Substitutions in a minibinder against a bacterial Nudix hydrolase domain protein

The target was a bacterial protein containing a Nudix hydrolase domain, and the site on it was one face of a helix together with the neighboring loops.

Target sequence: MDNIEQPVIGVGAILVRPDGAVLLGYRDKPGESPSWCLPGGHVDAGESFEAAAVREIAEETGISDLRRPKLLAITQNLNSAVSVVTGAVLAKVKQEAEAFVLEPEVFTEWCWFSSGALPMPLFPASQAVLAHWQGHEPPVGWLTYPIASVA

Starting minibinder, 73 residues: SSELEDYGIAKFEYKPAEALIEKLKKEIDELELSGKPEDKKRAKLLKPVLKQNQQVAADLKAYIDDFERRYLQ

A model of the two together, with the target as the first chain:
Amino acid sequence: MDNIEQPVIGVGAILVRPDGAVLLGYRDKPGESPSWCLPGGHVDAGESFEAAAVREIAEETGISDLRRPKLLAITQNLNSAVSVVTGAVLAKVKQEAEAFVLEPEVFTEWCWFSSGALPMPLFPASQAVLAHWQGHEPPVGWLTYPIASVA
Amino acid sequence: SSELEDYGIAKFEYKPAEALIEKLKKEIDELELSGKPEDKKRAKLLKPVLKQNQQVAADLKAYIDDFERRYLQ
């Protein structure tokens, strides 16, 4: 009788405004150290990574009209006791896009950051996703499998 | 990108927008029925989000319907 730990399959979404700013939320859940995190979450059965990103962003921020959501890469955390896979989804939003805190038990605020001035600390999967988007090496213990061009 | 790709994106964006609208309507109704001042303030905060997503869903629906009329008649 095998007891197989269930993998975590998620998505982290990079929402980019025309001025180049990206959206991050301050994640402050009980039992976790607080961190800045990309919008995202688990991929449900029957969802693509892009569909999961669209759904999670709508649920968390109220932004539901993403332009050209596209899976850039799949990131894998080799440090975790559980298999953790995160799809990196890139999407564009209008400059006037406004994020609302719809799940205050998870995120306390949403802020737009210049890509050159990302906040600290970053949630681990968000760090891996953002590193790939910025053309940086993945964090130690993470692998990245590119799917589509960042440009 | 192609019109078919844009249509596919609109199709999978429409469903979450509708779901959020329904969730917000229900939450706003419950908050207003509560009678508590803090719940009424939150309901007021959520109403612009509802309005925004109603507009998004309407725009997506219009695009989907137009595409289907042109290509599936």

The binder's first helix lay across target A51, V54 and A58 and reached R68 and P69. Its second helix met the target loops around G62, S64, F100 and L102. Structures and binding changes alike were computed rather than measured, reflecting how a prediction model rated each interface. Each step was compared with the working design, meaning the best variant up to that point, and only improvements were carried forward.

The first step, I9→Y, underperformed in silico. In the binder's first helix, I9 had rested against target P69, whereas the tyrosine variant could not be placed with confidence. A long aromatic side chain with a polar tip may have been a poor fit against the proline ring.

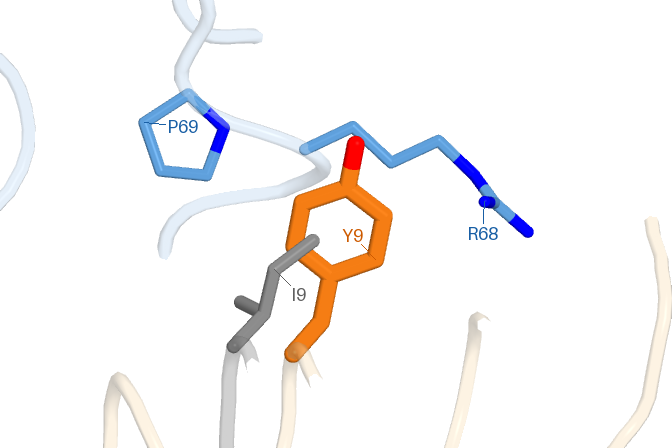
I9→Y near target R68 and P69, with the old side chain in gray, the new one in orange and target residues in blue. These views use one predicted model apiece and draw its polar contacts as dashes; the text counts only contacts that most of the models share.

S1→F left predicted affinity about where it was. The serine at the binder's N-terminus had hydrogen bonded to target R68, and phenylalanine packed against that arginine instead. Aromatic rings often associate with arginine, but here the substitution brought no evident advantage.

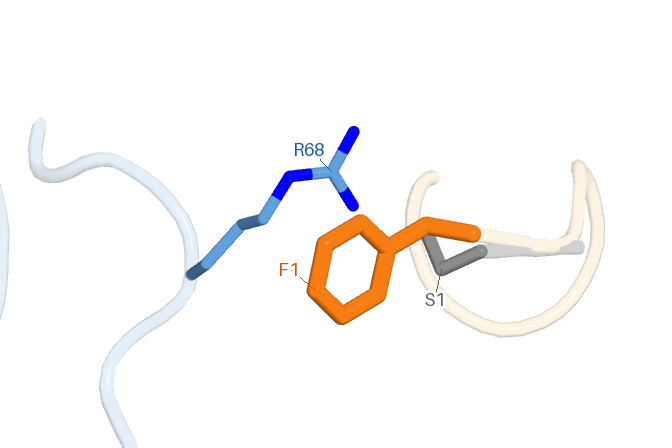
S1→F beside target R68.

S1→Y also made little difference in the model. Tyrosine gave up the hydrogen bond to target R68 and found no lasting contact, while binder E13 picked up packing against target D65. Since position 1 could bond, pack or do neither with similar results, it probably contributed little, and serine stayed.

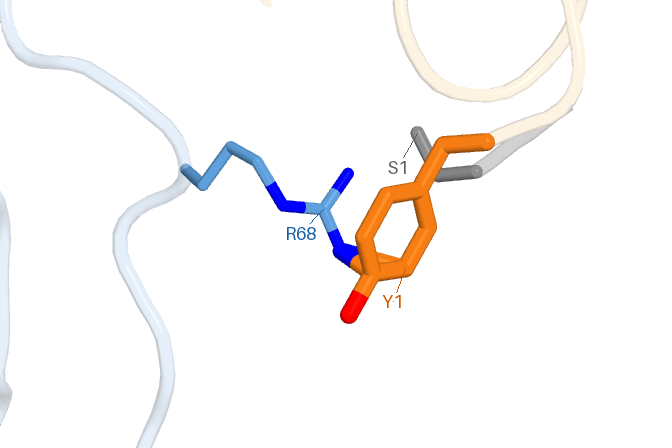
S1→Y with target R68.

F12→H was predicted to diminish binding. From the first helix, F12 had covered target E50, A51, V54 and P69, and with histidine the model found no reliable arrangement. This largely nonpolar patch likely suited a hydrocarbon side chain better than an imidazole, whose nitrogens need hydrogen bond partners when buried.

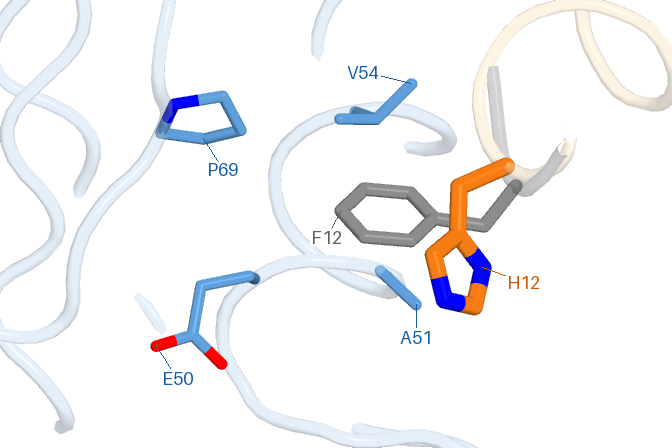
F12→H among target E50, A51, V54 and P69.

With D6→V, predicted affinity fell sharply. D6, early in the first helix, had formed a salt bridge with target R68, and the valine variant's placement was uncertain. Valine offers arginine no complementary charge, and its branched shape is not ideal in a helix, so either could have contributed.

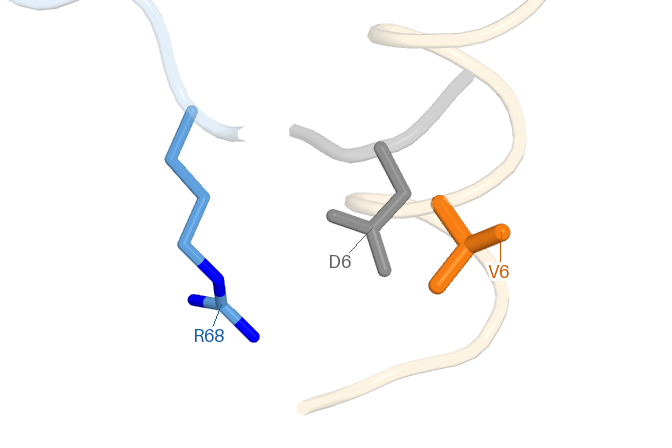
D6→V next to target R68.

I9→M gave a large predicted loss. Isoleucine's packing on target P69 gave way to a complex the model could not settle. Methionine is hydrophobic too, so taken with the tyrosine result, this suggested that the position depended on isoleucine's compact, branched shape.

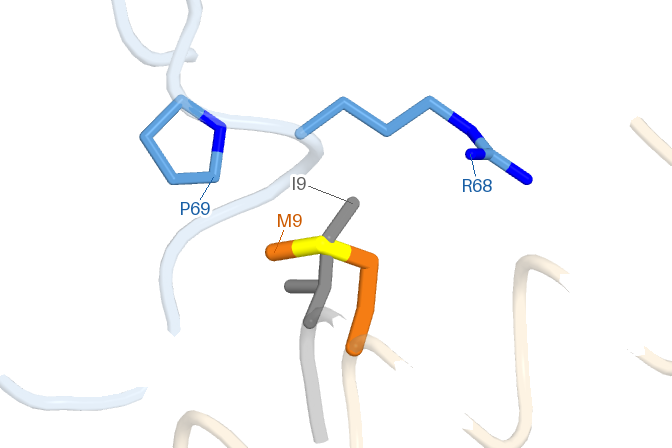
I9→M near target R68 and P69.

The N53→Y variant was much less likely to bind, by the model. N53, in the second helix, had hydrogen bonded to target S64 and to the backbone of target G62. No trustworthy structure emerged with tyrosine, whose ring was plausibly too large for a spot so close to the target loop.

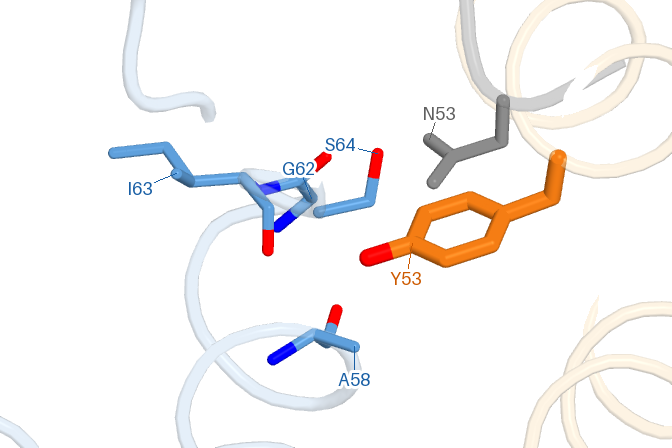
N53→Y with target A58, G62, I63 and S64.

R42→A underperformed by a wide margin in silico. This second-helix arginine had only grazed target V101, L102 and P104, yet without it the model lost confidence in the complex. Such light contacts did not explain the size of the effect.

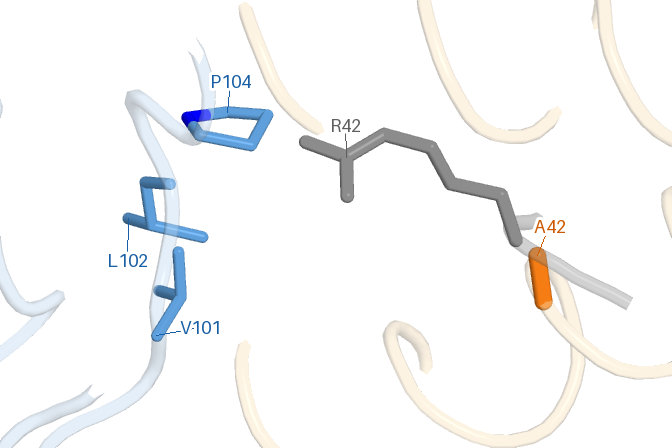
R42→A alongside target V101, L102 and P104.

With L20→H, predicted affinity also dropped steeply. L20, in the first helix, had lain against target A58, G62 and L102, where the target helix meets the loops. The histidine variant had no dependable binding mode, perhaps because a flat, polar ring could not replace leucine in that nonpolar junction.

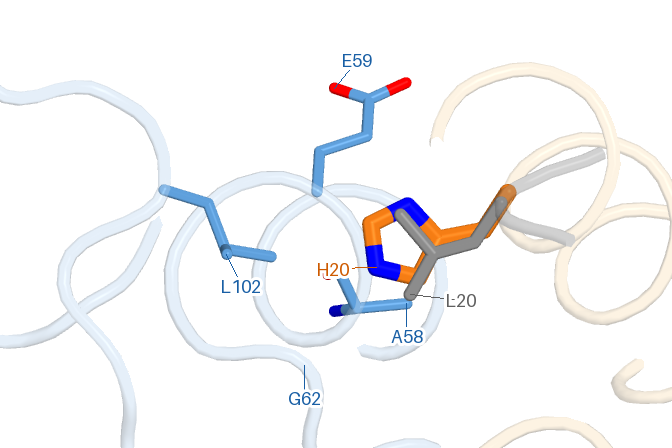
L20→H, with the variant laid onto the earlier design's pose, near target A58, E59, G62 and L102.

P48→K produced a large predicted gain. The proline, in the second helix, had made no consistent contact with the target. Lysine formed a salt bridge with target E98 and packed on target F100, and binder L45 now leaned on F100 as well. Lysine suits such a surface because its methylene chain can lie along an aromatic ring while its charged tip reaches a carboxylate. Removing a proline may also have steadied the helix. K48 became part of the working design.

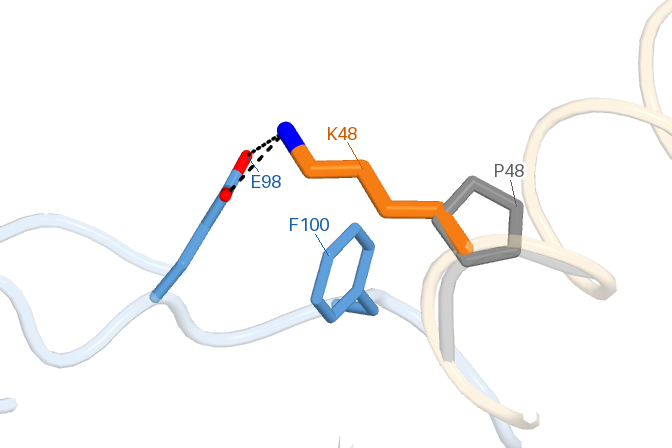
P48→K beside target E98 and F100.

On that background, V56→A was predicted to diminish binding greatly. V56, further along the second helix, had packed against target S64 and D65, and the alanine variant could not be positioned reliably. Alanine favors helices, so the likelier cause was that its methyl group fell short of the loop.

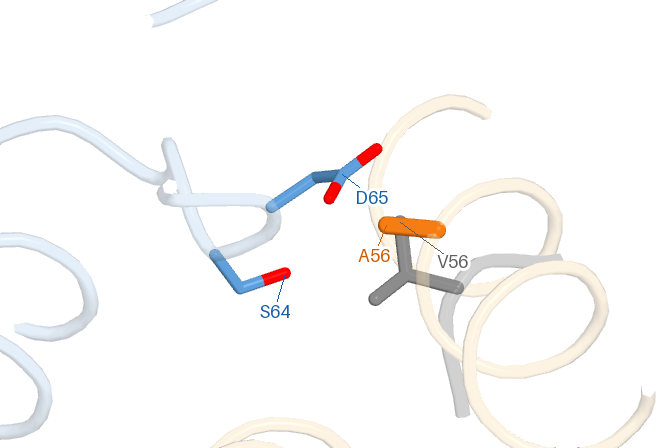
V56→A near target S64 and D65.

R42→K brought a heavy predicted loss. In the working design, R42 now hydrogen bonded to the backbone of target V101, while lysine left the complex poorly defined. With alanine and lysine both faring badly, positive charge alone seemed insufficient, and arginine's longer reach and flat, hydrogen-donating head probably mattered.

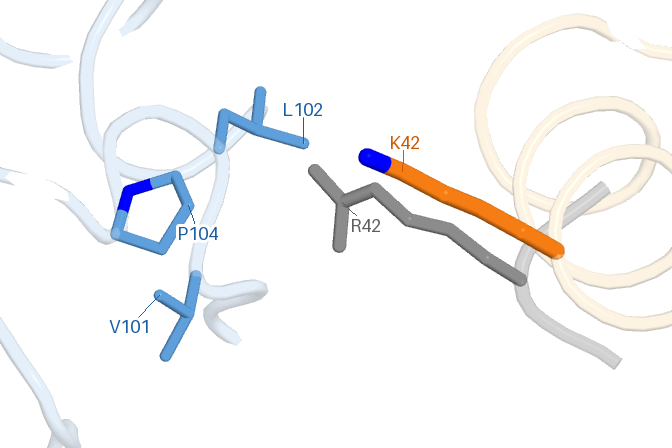
R42→K with target V101, L102 and P104.

N53→V performed about as well as the working design in silico. The hydrogen bonds to target G62 and S64 were replaced by glancing contact, and binder L20 no longer packed on G62. Those bonds therefore looked dispensable, at least on this background, which pointed to bulk as the earlier problem with tyrosine. Asparagine was retained.

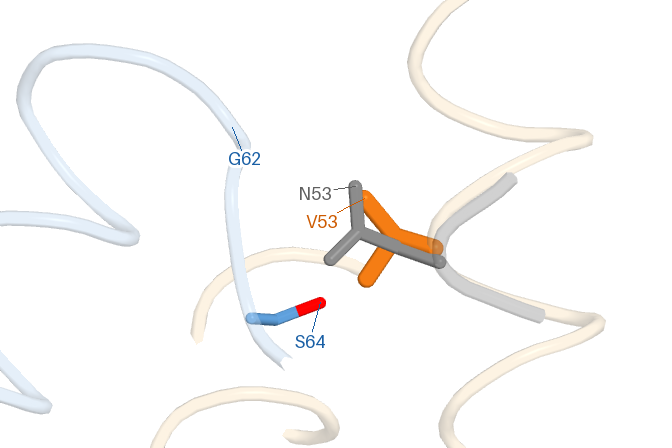
N53→V next to target G62 and S64.

L20→V underperformed badly in silico. In the working design, L20 rested on target A58 and G62, and with valine the model was unsure where the binder sat. Valine is nonpolar too, but it is shorter and branches closer to the backbone. Together with the histidine substitution, this suggested that the position needed leucine's reach and shape as well as its hydrophobicity.

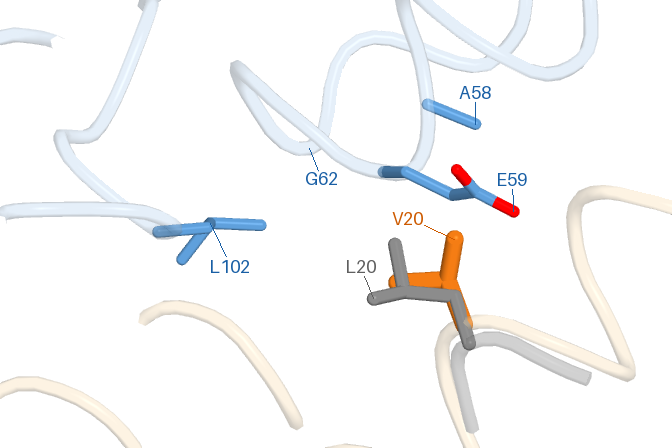
L20→V near target A58, E59, G62 and L102.

With K48→N, predicted affinity fell. The salt bridge to target E98 and the packing on target F100 both disappeared, and the shorter, neutral asparagine made no stable contact in their place. Since asparagine also avoids proline's backbone constraint, lysine's benefit appeared to come at least partly from its own side chain.

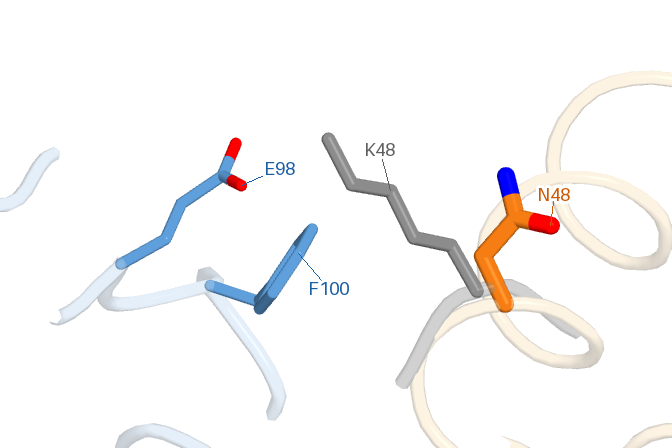
K48→N near target E98 and F100.

F12→I outperformed the working design in silico. Where phenylalanine had spread over target E50, A51, V54 and P69, isoleucine packed only on A51 and V54. The smaller footprint did not itself explain the gain, but a compact aliphatic group may have let the helices sit together more comfortably while preserving the nonpolar character that histidine lacked. I12 was carried forward with K48.

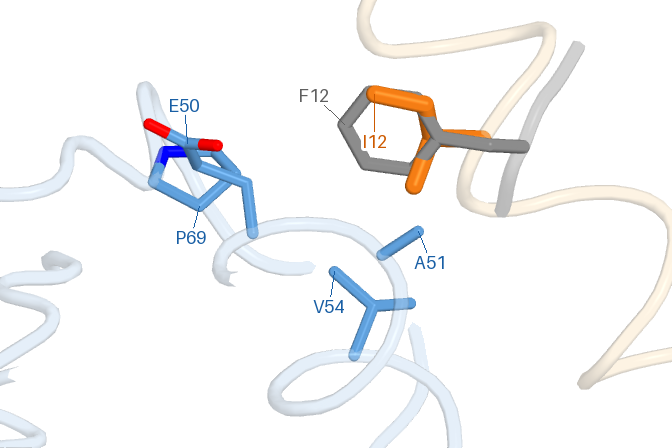
F12→I among target E50, A51, V54 and P69.

P16→A was predicted to boost binding. The proline, in the middle of the first helix, had been touching target R55, and alanine packed on target V54 instead. Elsewhere, binder R42 gained a hydrogen bond to the backbone of target L102. Alanine restores the backbone NH that proline lacks, so a more regular helix may have seated the whole binder better. A16 joined the working design.

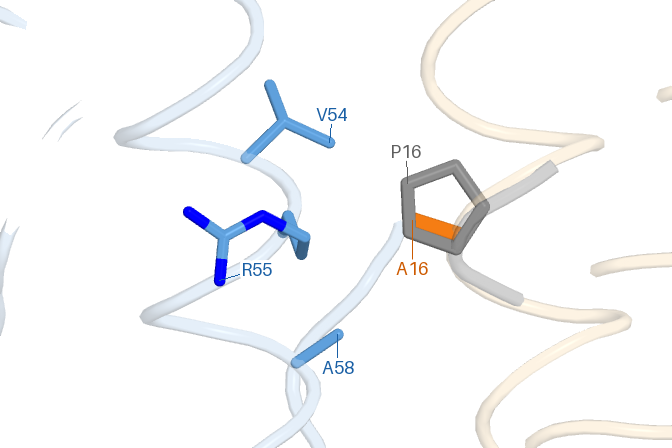
P16→A beside target V54, R55 and A58.

D6→E caused no appreciable change in predicted affinity. Aspartate's salt bridge with target R68 was lost, and glutamate held no persistent contact. A fixed bridge thus seemed unnecessary here. The contrast with valine could reflect the retained negative charge, glutamate's better fit in a helix, or the improved background. D6 stayed.

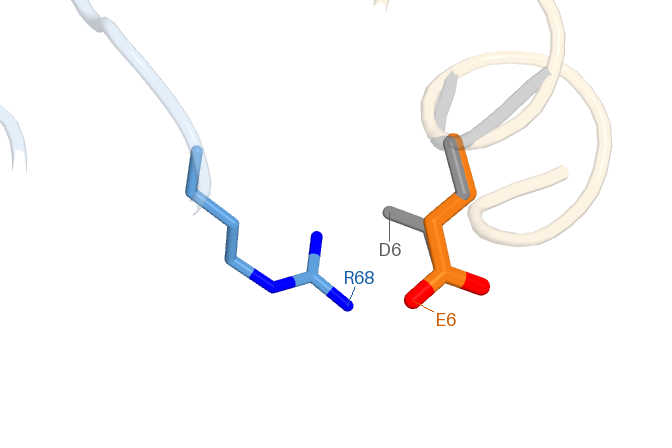
D6→E with target R68.

E13→I made binding far less likely, by the model. By then E13, in the first helix, packed against target V54, D65 and L66 and hydrogen bonded to the L66 backbone. Isoleucine, whose side chain cannot make that bond, kept no regular contact, and the binder shifted on the target. Binder R42 lost its bond to target L102 and its packing on P104, and binder L45 came away from target F100. The glutamate probably helped hold both helices in register.

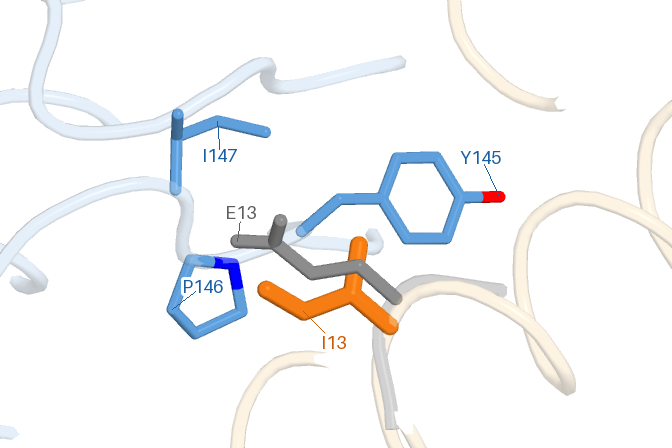
E13→I, with the old binder laid onto the new pose, near target Y145, P146 and I147.

The best design overall combined P48→K, F12→I and P16→A. It far outperformed the starting design in silico, and its interface was predicted with confidence.

Final sequence: SSELEDYGIAKIEYKAAEALIEKLKKEIDELELSGKPEDKKRAKLLKKVLKQNQQVAADLKAYIDDFERRYLQ

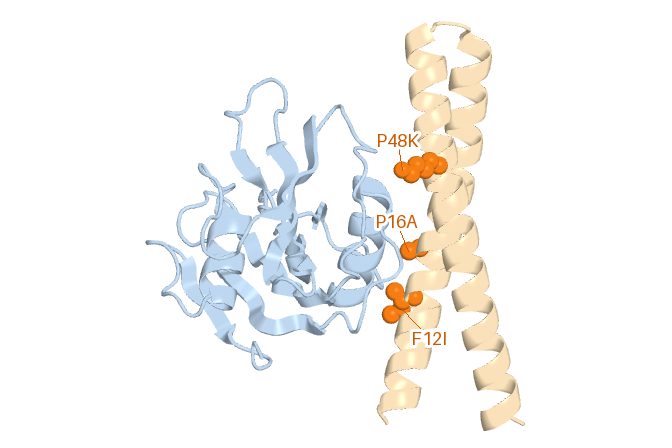
The whole final complex, with the target in pale blue, the binder in pale orange and the side chains that differ from the start as orange spheres.

Along the binder's first helix, the predictions favored closely fitting aliphatic side chains: I9 on target P69, I12 and A16 around target V54, and L20 against target A58, G62 and L102. They also favored glutamate at 13 for the target L66 backbone, and either acidic residue at 6, near target R68.

On the second helix, they favored arginine at 42 for the backbone of target V101 and L102, lysine at 48 for target E98 and F100, and valine at 56 against target S64 and D65. Binder L45, V49 and Q52 also packed on F100, though none was varied. Position 53 accepted asparagine or valine, and position 1 was indifferent to the residues tried. By the model, the things to avoid were proline at 16 or 48, histidine on the nonpolar patches, longer side chains at 9, a bulky ring at 53, shorter side chains at 20, 42, 48 or 56, and branched hydrophobic residues in place of the acids at 6 and 13.